Researcher: The target is a VOC family protein from Sphingomonadaceae: MSRLYGNAIQAGYLVEALEPAIAFWTGTLGIGPFFVMPPPQFAWLRHDGQETERTDIIGQVALAQSGDIQIELIVPGPDASTYRDFLAGGGRGMHHLGMASDRFDDQRSAAIASGMTVATEGATQRTRFAYLQPPPDAPGPIIELIDMVPVMTEIYERVRAASQGWDGRDPMRAY

The starting nanobody, numbered sequentially along its chain, is: QVQLQESGGGLVQAGGSLRLSCAASGNTSSITTMGWYRQAPGKEREFVAAIFRSGKTNYADSVKGRFTISRDNAKNTVYLQMNSLKPEDTAVYYCASNSSDYWGQGTQVTVSS

Structure prediction before any mutation:
């Protein structure tokens, strides 16, 4: 648990294609099943401090649970985002730690006051989120604050329940 | 500073229609995305619809095909046309400037069976 930002509950990965990535995670790593989530419907999006109507930042997303950590696989969309910036900077694989925020506005403000920068943030039909980048010289991860409203808790519990005692069958499911 | 004022709520029979309006005033040049949310008694506030300055729209699955959000940028007004209303649409409807976190006071919609 972060004393400041809640529990680290998610490891987010950028992948080129969802099916091969799911095959690796379920087959080689034994983590699954994965739920392919409905596309996000943005209420608003801000990138680099600028509100934007170019909201195609997530092409596909799938979730699975491994014990206490959720694995999120993201195929980025073509529009500008923290995902595209990460790739353009030579980053590959793990992109962020997702934090279960229960005081979203306060925690976002505290992160900014501590020197982190909001790279991408927004709201979808499900919840609010904010991607926070560490200062340029700090050796730290990108953090996603995820506003843990009841609908998010319900989604995550369903994904977790499917992982308990999973026998390796039906590894890729529609949510 | 932006002020949002909803109007058009009321009582309607199932299968009927209502049109909500949300007028924005104040520093409205900073507004790009407007939306509607609703909250039924004992439930969490939920997203209904959003409209961008360009006219692009997004809808919650529960209202797609029945509700239409629209915008008159010259009047700084956003509308929600609600057709084929169901008792489960009963809620307080809130207008919001999504990116600026401004909210209206809400307007009650009640759909009788």
């Amino acid at each position: 648990m972060s004393r400041l930002y809640g529990n680290a509950i998610q490891a987010g990965y950028l992948v080129e294609a969802l099916e091969p990535a799911i095959a690796f995670w379920t087959g080689t790593l034994g983590i699954g099943p994965f739920f392919v989530m409905p596309p996000p419907q943005f209420a608003w999006l801000r990138h680099d401090g600028q509100e934007t109507e170019r909201t195609d930042i997530i092409g596909q997303v799938a979730l699975a649970q491994s014990g206490d950590i959720q694995i999120e696989l993201i195929v980025p969309g073509p529009d500008a985002s923290t995902y595209r910036d990460f790739l353009a900077g030579g980053g590959r694989g793990m992109h962020h730690l997702g934090m279960a925020s229960d005081r979203f506005d306060d925690q976002r403000s505290a992160a900014i006051a501590s020197g982190m920068t909001v790279a991408t943030e927004g709201a979808t039909q499900r919840t609010r989120f904010a991607y926070l980048q560490p200062p340029p010289d700090a050796p730290g991860p990108i953090i996603e604050l995820i506003d843990m409203v009841p609908v998010m808790t319900e989604i995550y519990e369903r994904v977790r329940a499917a992982s308990q005692g999973w026998d390796g069958r039906d590894p890729m499911r529609a949510y | 500073q932006v002020q949002l004022q909803e109007s058009g709520g009321g009582l309607v029979q199932a299968g009927g229609s209502l049109r909500l309006s949300c007028a924005a005033s104040g520093n409205t040049s900073s507004i790009t995305t407007m939306g509607w949310y609703r909250q039924a008694p004992g439930k969490e506030r939920e997203f209904v619809a959003a409209i961008f300055r360009s006219g692009k729209t997004n809808y919650a699955d529960s209202v797609k095909g029945r509700f239409t959000i629209s915008r008159d940028n010259a009047k700084n007004t956003v509308y929600l046309q609600m057709n084929s209303l169901k008792p489960e649409d009963t809620a307080v409807y809130y207008c919001a400037s999504n990116s600026s976190d401004y909210w209206g006071q809400g307007t009650q919609v009640t759909v009788s069976s």

Modeller: All structures and binding outcomes here are computed predictions, not measurements.

Researcher: The first round changes binder alanine 50 to valine, serine 54 to threonine and asparagine 98 to leucine. Ala50 rests on target Ala43, Ser54 hydrogen-bonds to target Glu53, and Asn98 bonds to the target's Ala43 and Trp44. Is this neutral for binding?

Modeller: No, it's predicted to be detrimental, with no reliable pose. Crowding or lost hydrogen bonds could be responsible, but the replacements can't be separated.

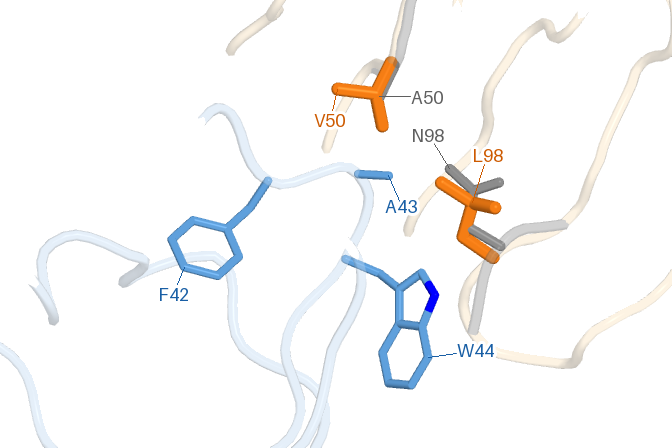
Asparagine 98 to leucine and alanine 50 to valine, overlaid on the earlier pose near target Phe42, Ala43 and Trp44, with old side chains gray, new ones orange and target residues blue. Here and below, any dashes link polar atoms that lie close in one sampled model; the discussion ignores those that don't recur across predictions.

Researcher: Next, tyrosine 59 to aspartate and serine 99 to isoleucine. Tyr59's backbone bonds to target Gln41, while Ser99 touches target Trp44 and bonds to Arg46 and Glu51. How would you classify this variant?

Modeller: Affinity-reducing, by prediction, and its placement is uncertain. Isoleucine lacks serine's hydroxyl and may fit poorly, though either replacement could be at fault.

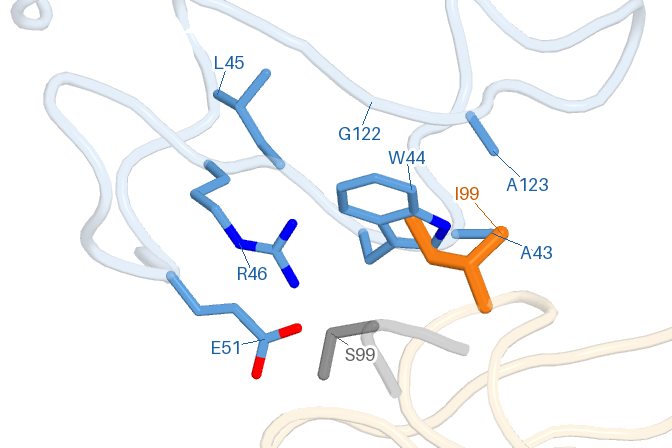
Serine 99 to isoleucine, overlaid on the earlier pose near target Trp44, Arg46 and Glu51.

Researcher: Would changing that same serine 99 to tyrosine, alone, tighten or loosen the grip?

Modeller: Loosen it, the model suggests, and no convincing complex forms. The ring is probably too large for this spot.

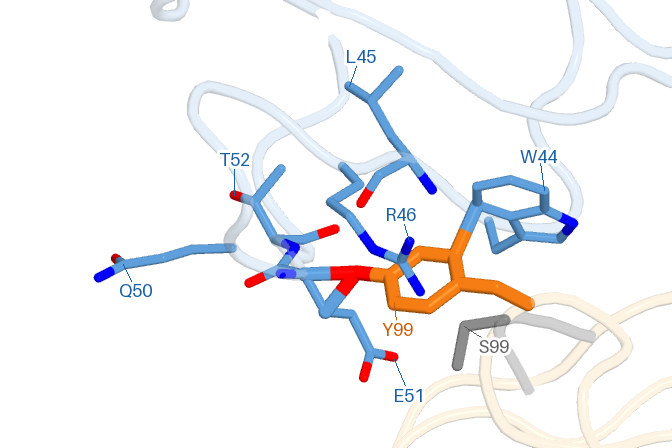
Serine 99 to tyrosine, with target Trp44, Arg46 and Glu51.

Researcher: Take threonine 32 to histidine, phenylalanine 52 to glutamine and asparagine 58 to threonine. On the target, Thr32 bonds to Glu51, Phe52 lies against Glu53 and Thr55, and Asn58 touches Gln41 and bonds to Phe42's backbone. Would it lose grip?

Modeller: No, the predicted grip stays about the same. His32 contacts Glu51 without the bond, Gln52 keeps only Glu53, and Thr58 retains its bond while meeting target Ala43 and Gln125. New salt bridges, binder Asp61 to target Arg126 and binder Asp101 to Arg46, may offset the losses. The starting design remains the baseline.

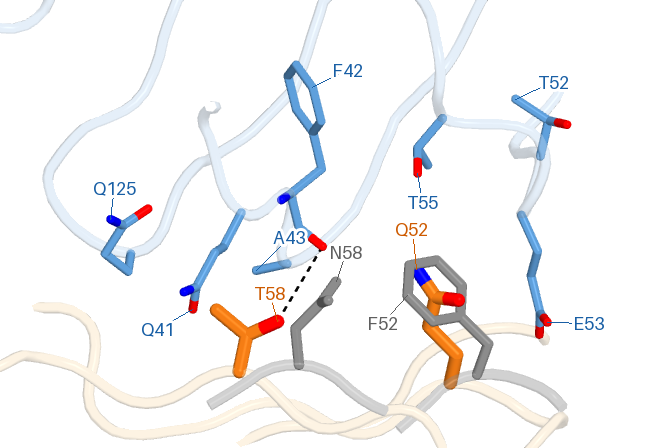
Phenylalanine 52 to glutamine and asparagine 58 to threonine, with target Phe42, Glu53, Thr55 and Gln125.

Researcher: What would you anticipate from threonine 33 to phenylalanine with asparagine 58 to serine? Thr33 only grazes target Ala43, Trp44 and Glu51, and Asn58 has its Gln41 and Phe42 contacts.

Modeller: A predicted decline, without a dependable pose. The ring may not fit, or serine may be too short to reach Phe42.

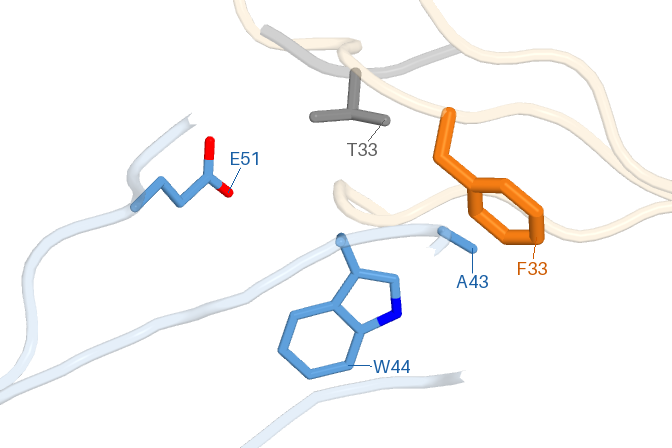
Threonine 33 to phenylalanine, with target Ala43, Trp44 and Glu51.

Researcher: Now asparagine 98 to glycine and serine 99 to glycine, in CDR3. These residues bond to target Ala43, Trp44, Arg46 and Glu51. Does that compromise recognition?

Modeller: No, predicted recognition improves greatly, and this becomes the baseline. The glycines hardly touch the target and binder Asn58 leaves Gln41, but binder Asp101 gains a salt bridge with Arg46, despite nearing the like-charged Glu51. Removing the side chains may let the loop settle more comfortably.

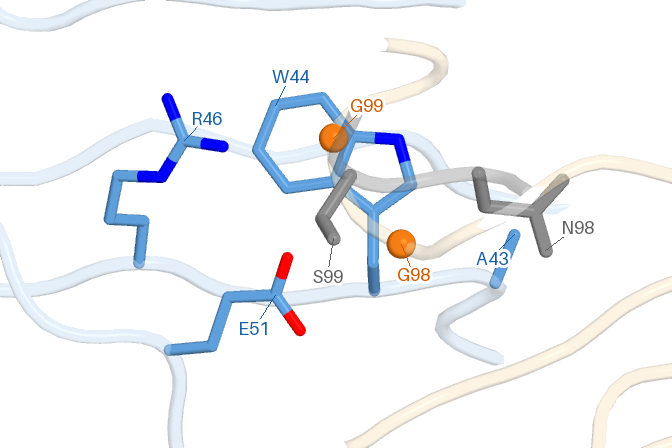
Asparagine 98 and serine 99 to glycine, with target Ala43, Trp44, Arg46 and Glu51.

Researcher: Is phenylalanine 52 to arginine neutral? The ring lies against target Glu53 and Thr55.

Modeller: No, it's predicted to be very detrimental, with no trustworthy pose. Although a glutamate is nearby, a long, charged side chain probably can't substitute for that flat packing surface.

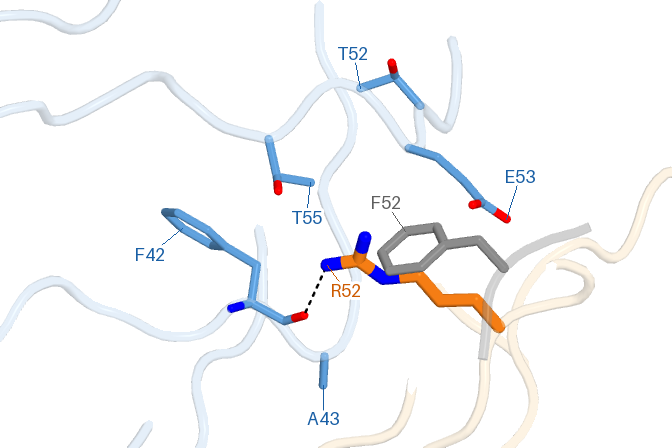
Phenylalanine 52 to arginine, with target Phe42, Ala43, Glu53 and Thr55.

Researcher: How would you classify threonine 32 to valine, in CDR1? Thr32 hydrogen-bonds to target Glu51.

Modeller: Affinity-enhancing in the model, so it joins the baseline. Val32 bonds to Glu51 through the backbone and nestles against Glu51 and Glu53, likely suiting their nonpolar stems. Binder Asn58 regains Gln41, and Asp101 no longer sits close to Glu51.

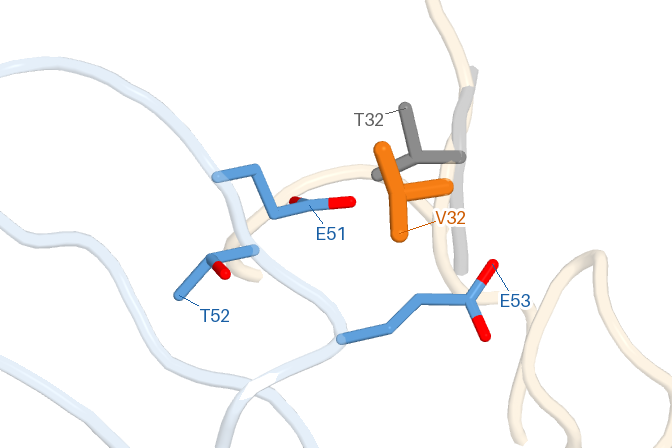
Threonine 32 to valine, with target Glu51, Thr52 and Glu53.

Researcher: Gly98 now makes a backbone bond to target Arg46. Would returning glycine 98 to asparagine tighten or loosen the grip?

Modeller: Loosen it sharply, by prediction. Asn98 keeps that bond and adds contact with Glu51, so the contacts don't explain the drop. The loop may need a backbone shape that glycine adopts more easily.

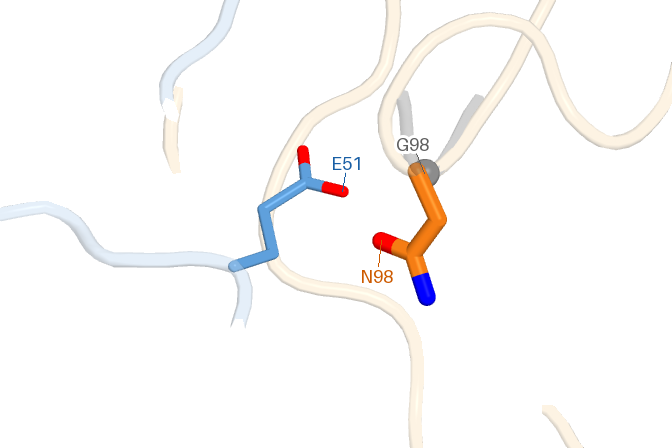
Glycine 98 to asparagine, with target Glu51.

Researcher: With phenylalanine 52 to isoleucine and glycine 98 to phenylalanine, at the sites touching target Glu53, Thr55 and Arg46, would it lose grip?

Modeller: Yes, the expected grip is far looser, and the binder finds no settled position. Losing one ring or crowding CDR3 with another could each explain it.

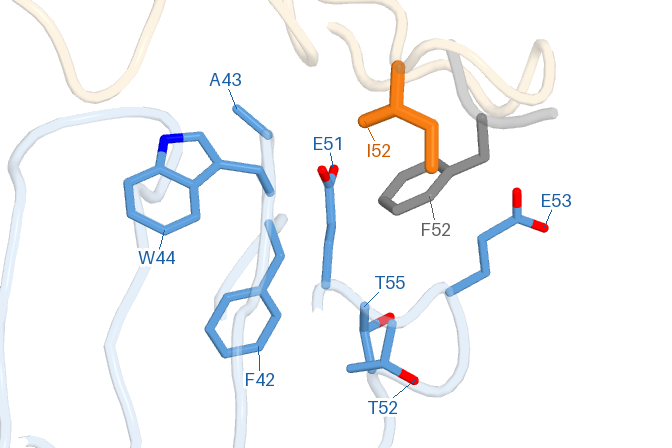
Phenylalanine 52 to isoleucine, with target Phe42, Ala43, Glu53 and Thr55.

Researcher: What do you anticipate from threonine 33 to lysine and tyrosine 59 to arginine? Thr33 now touches target Trp44 and bonds to Glu51 through backbone and side chain. Tyr59 only skims target Gln41 and Gln125.

Modeller: A steep predicted decline, with the docking unresolved. Lysine may disrupt threonine's close fit, but the arginine could contribute too.

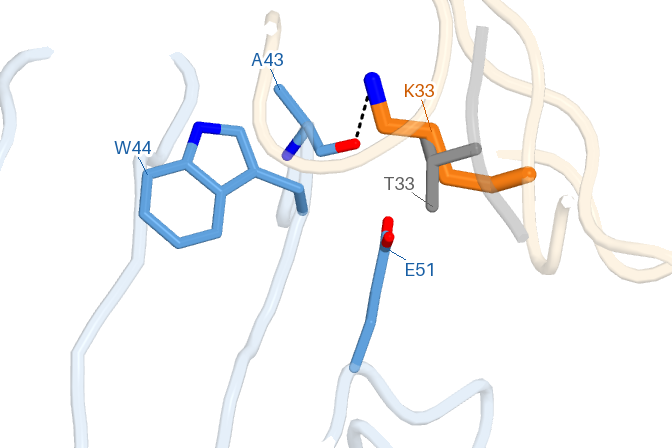
Threonine 33 to lysine, with target Ala43, Trp44 and Glu51.

Researcher: Does alanine 50 to arginine compromise recognition? Ala50 rests on target Ala43.

Modeller: Yes, severely in the prediction, which offers no credible pose. Where two alanines meet, there is probably little room for a large, charged group.

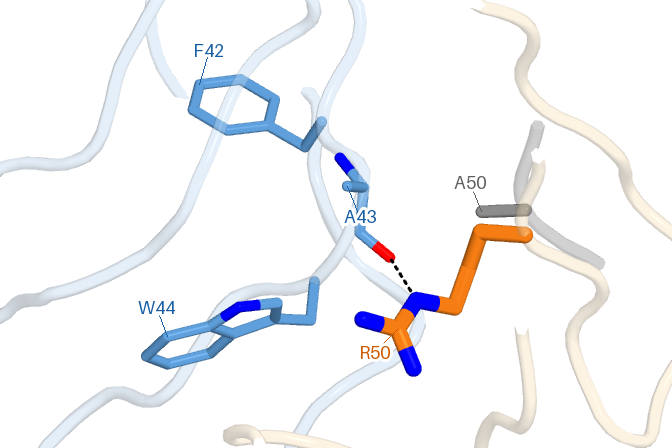
Alanine 50 to arginine, with target Phe42, Ala43 and Trp44.

Researcher: Is glycine 98 to leucine neutral, at the backbone contact with target Arg46?

Modeller: No, it's modelled as highly detrimental, and no clear arrangement emerges. Polar and nonpolar side chains have now each fared badly here, suggesting a need for space or backbone freedom.

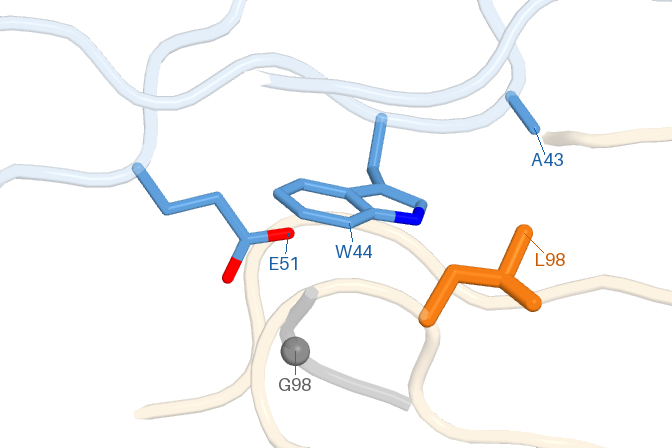
Glycine 98 to leucine, with target Ala43, Trp44 and Glu51.

Researcher: Classify serine 54 to glycine with lysine 56 to arginine. These CDR2 residues bond to target Glu53 and Thr55, respectively.

Modeller: Predicted neutral, so the baseline stands. Gly54 keeps only the backbone bond, while Arg56 holds Thr55 and adds a bond to Glu53's backbone. Binder Arg53 loses its bond to Glu53, and Asp101 approaches Glu51 again. Gains and losses seem to cancel.

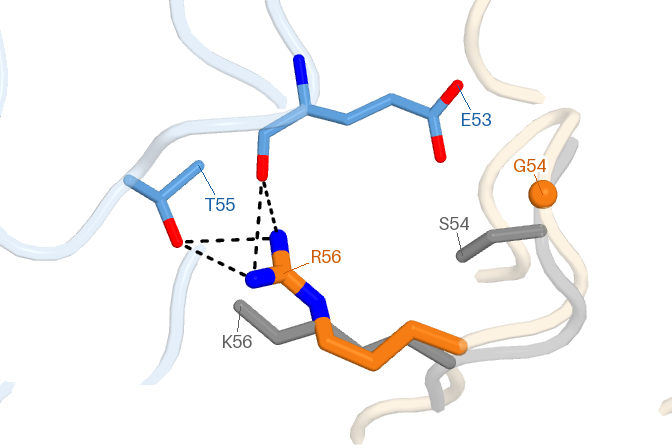
Serine 54 to glycine and lysine 56 to arginine, with target Glu53 and Thr55.

Researcher: Gly99 has a backbone bond to target Glu51. Would glycine 99 to phenylalanine tighten or loosen the grip?

Modeller: Loosen it greatly, the model says. Phe99 keeps the bond and reaches target Trp44, Arg46, Arg108 and Glu121, but binder Asp101 loses its salt bridge to Arg46. The extra packing apparently doesn't repay that disruption.

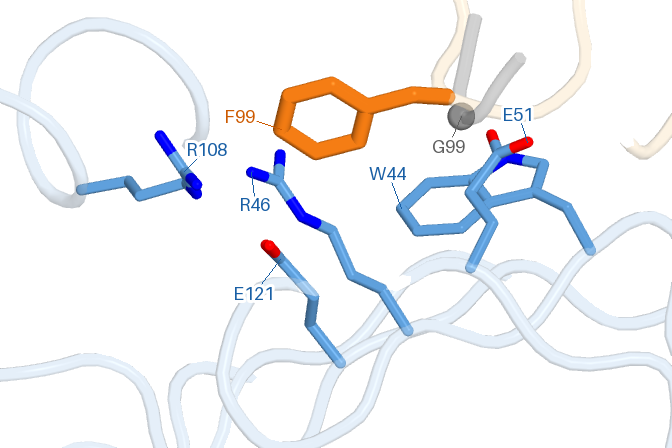
Glycine 99 to phenylalanine, with target Trp44, Arg46, Glu51, Arg108 and Glu121.

Researcher: Ser100 hydrogen-bonds to target Trp44. With serine 100 to threonine, would the binder lose grip?

Modeller: No, its computed grip is essentially unchanged, and we keep serine. Thr100 only brushes Trp44, so that bond appears dispensable.

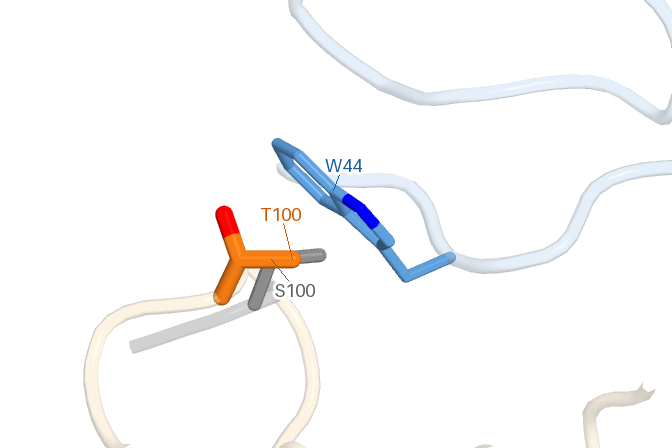
Serine 100 to threonine, with target Trp44.

Researcher: What would you anticipate from asparagine 58 to threonine, tyrosine 59 to aspartate and serine 100 to tryptophan? On the target, Asn58 contacts Gln41 and Phe42, Tyr59 skims Gln41 and Gln125, and Ser100 bonds to Trp44.

Modeller: A predicted improvement, making this the baseline. Thr58 keeps the bond to Phe42's backbone and fits against Gln41, Phe42 and Gln125. Trp100 leans on Trp44, Asp59 stays peripheral, and binder Phe52 gains contact with Phe42 and Ala43. Broader packing is the likely reason, though no single replacement can take the credit.

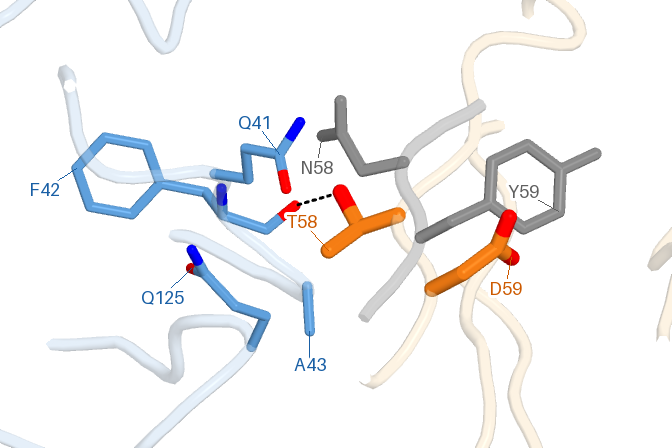
Asparagine 58 to threonine and tyrosine 59 to aspartate, with target Gln41, Phe42, Ala43 and Gln125.

Researcher: Which design comes out best overall?

Modeller: That one, carrying Val32, Thr58, Asp59, Gly98, Gly99 and Trp100. It has a confidently modelled interface and is predicted to bind far better than the start: QVQLQESGGGLVQAGGSLRLSCAASGNTSSIVTMGWYRQAPGKEREFVAAIFRSGKTTDADSVKGRFTISRDNAKNTVYLQMNSLKPEDTAVYYCASGGWDYWGQGTQVTVSS

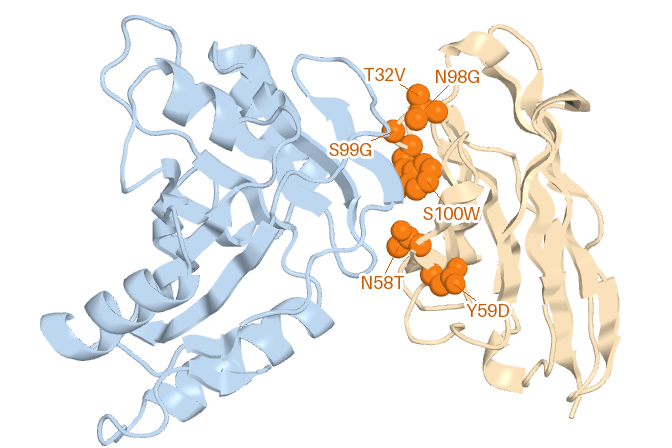
The final complex, with the target pale blue, the binder pale orange and side chains that differ from the start as orange spheres.

Researcher: What does this target want from a binder?

Modeller: Along the target strand carrying Ala43, Trp44 and Arg46, the predictions favor a close fit: small Ala50 and aromatic Phe47 against Ala43, glycines at binder positions 98 and 99, and acidic Asp101 opposite Arg46. Position 100 has room for tryptophan against Trp44.

At the target loop spanning Glu51 to Thr55, they favor nonpolar Val32 and the Phe52 ring for packing, with hydrogen bonds from Thr33, Arg53, Ser54 and Lys56, though positions 54 and 56 allow some variation. Elsewhere, binder Thr58 bonds to Phe42's backbone and Asp61 pairs with Arg126.

The predictions argue against bulk at 98 and 99, arginine at 50 or 52 and, less certainly, large residues at 33. Extra contacts seem to help only when the binder's loops can still settle against the target.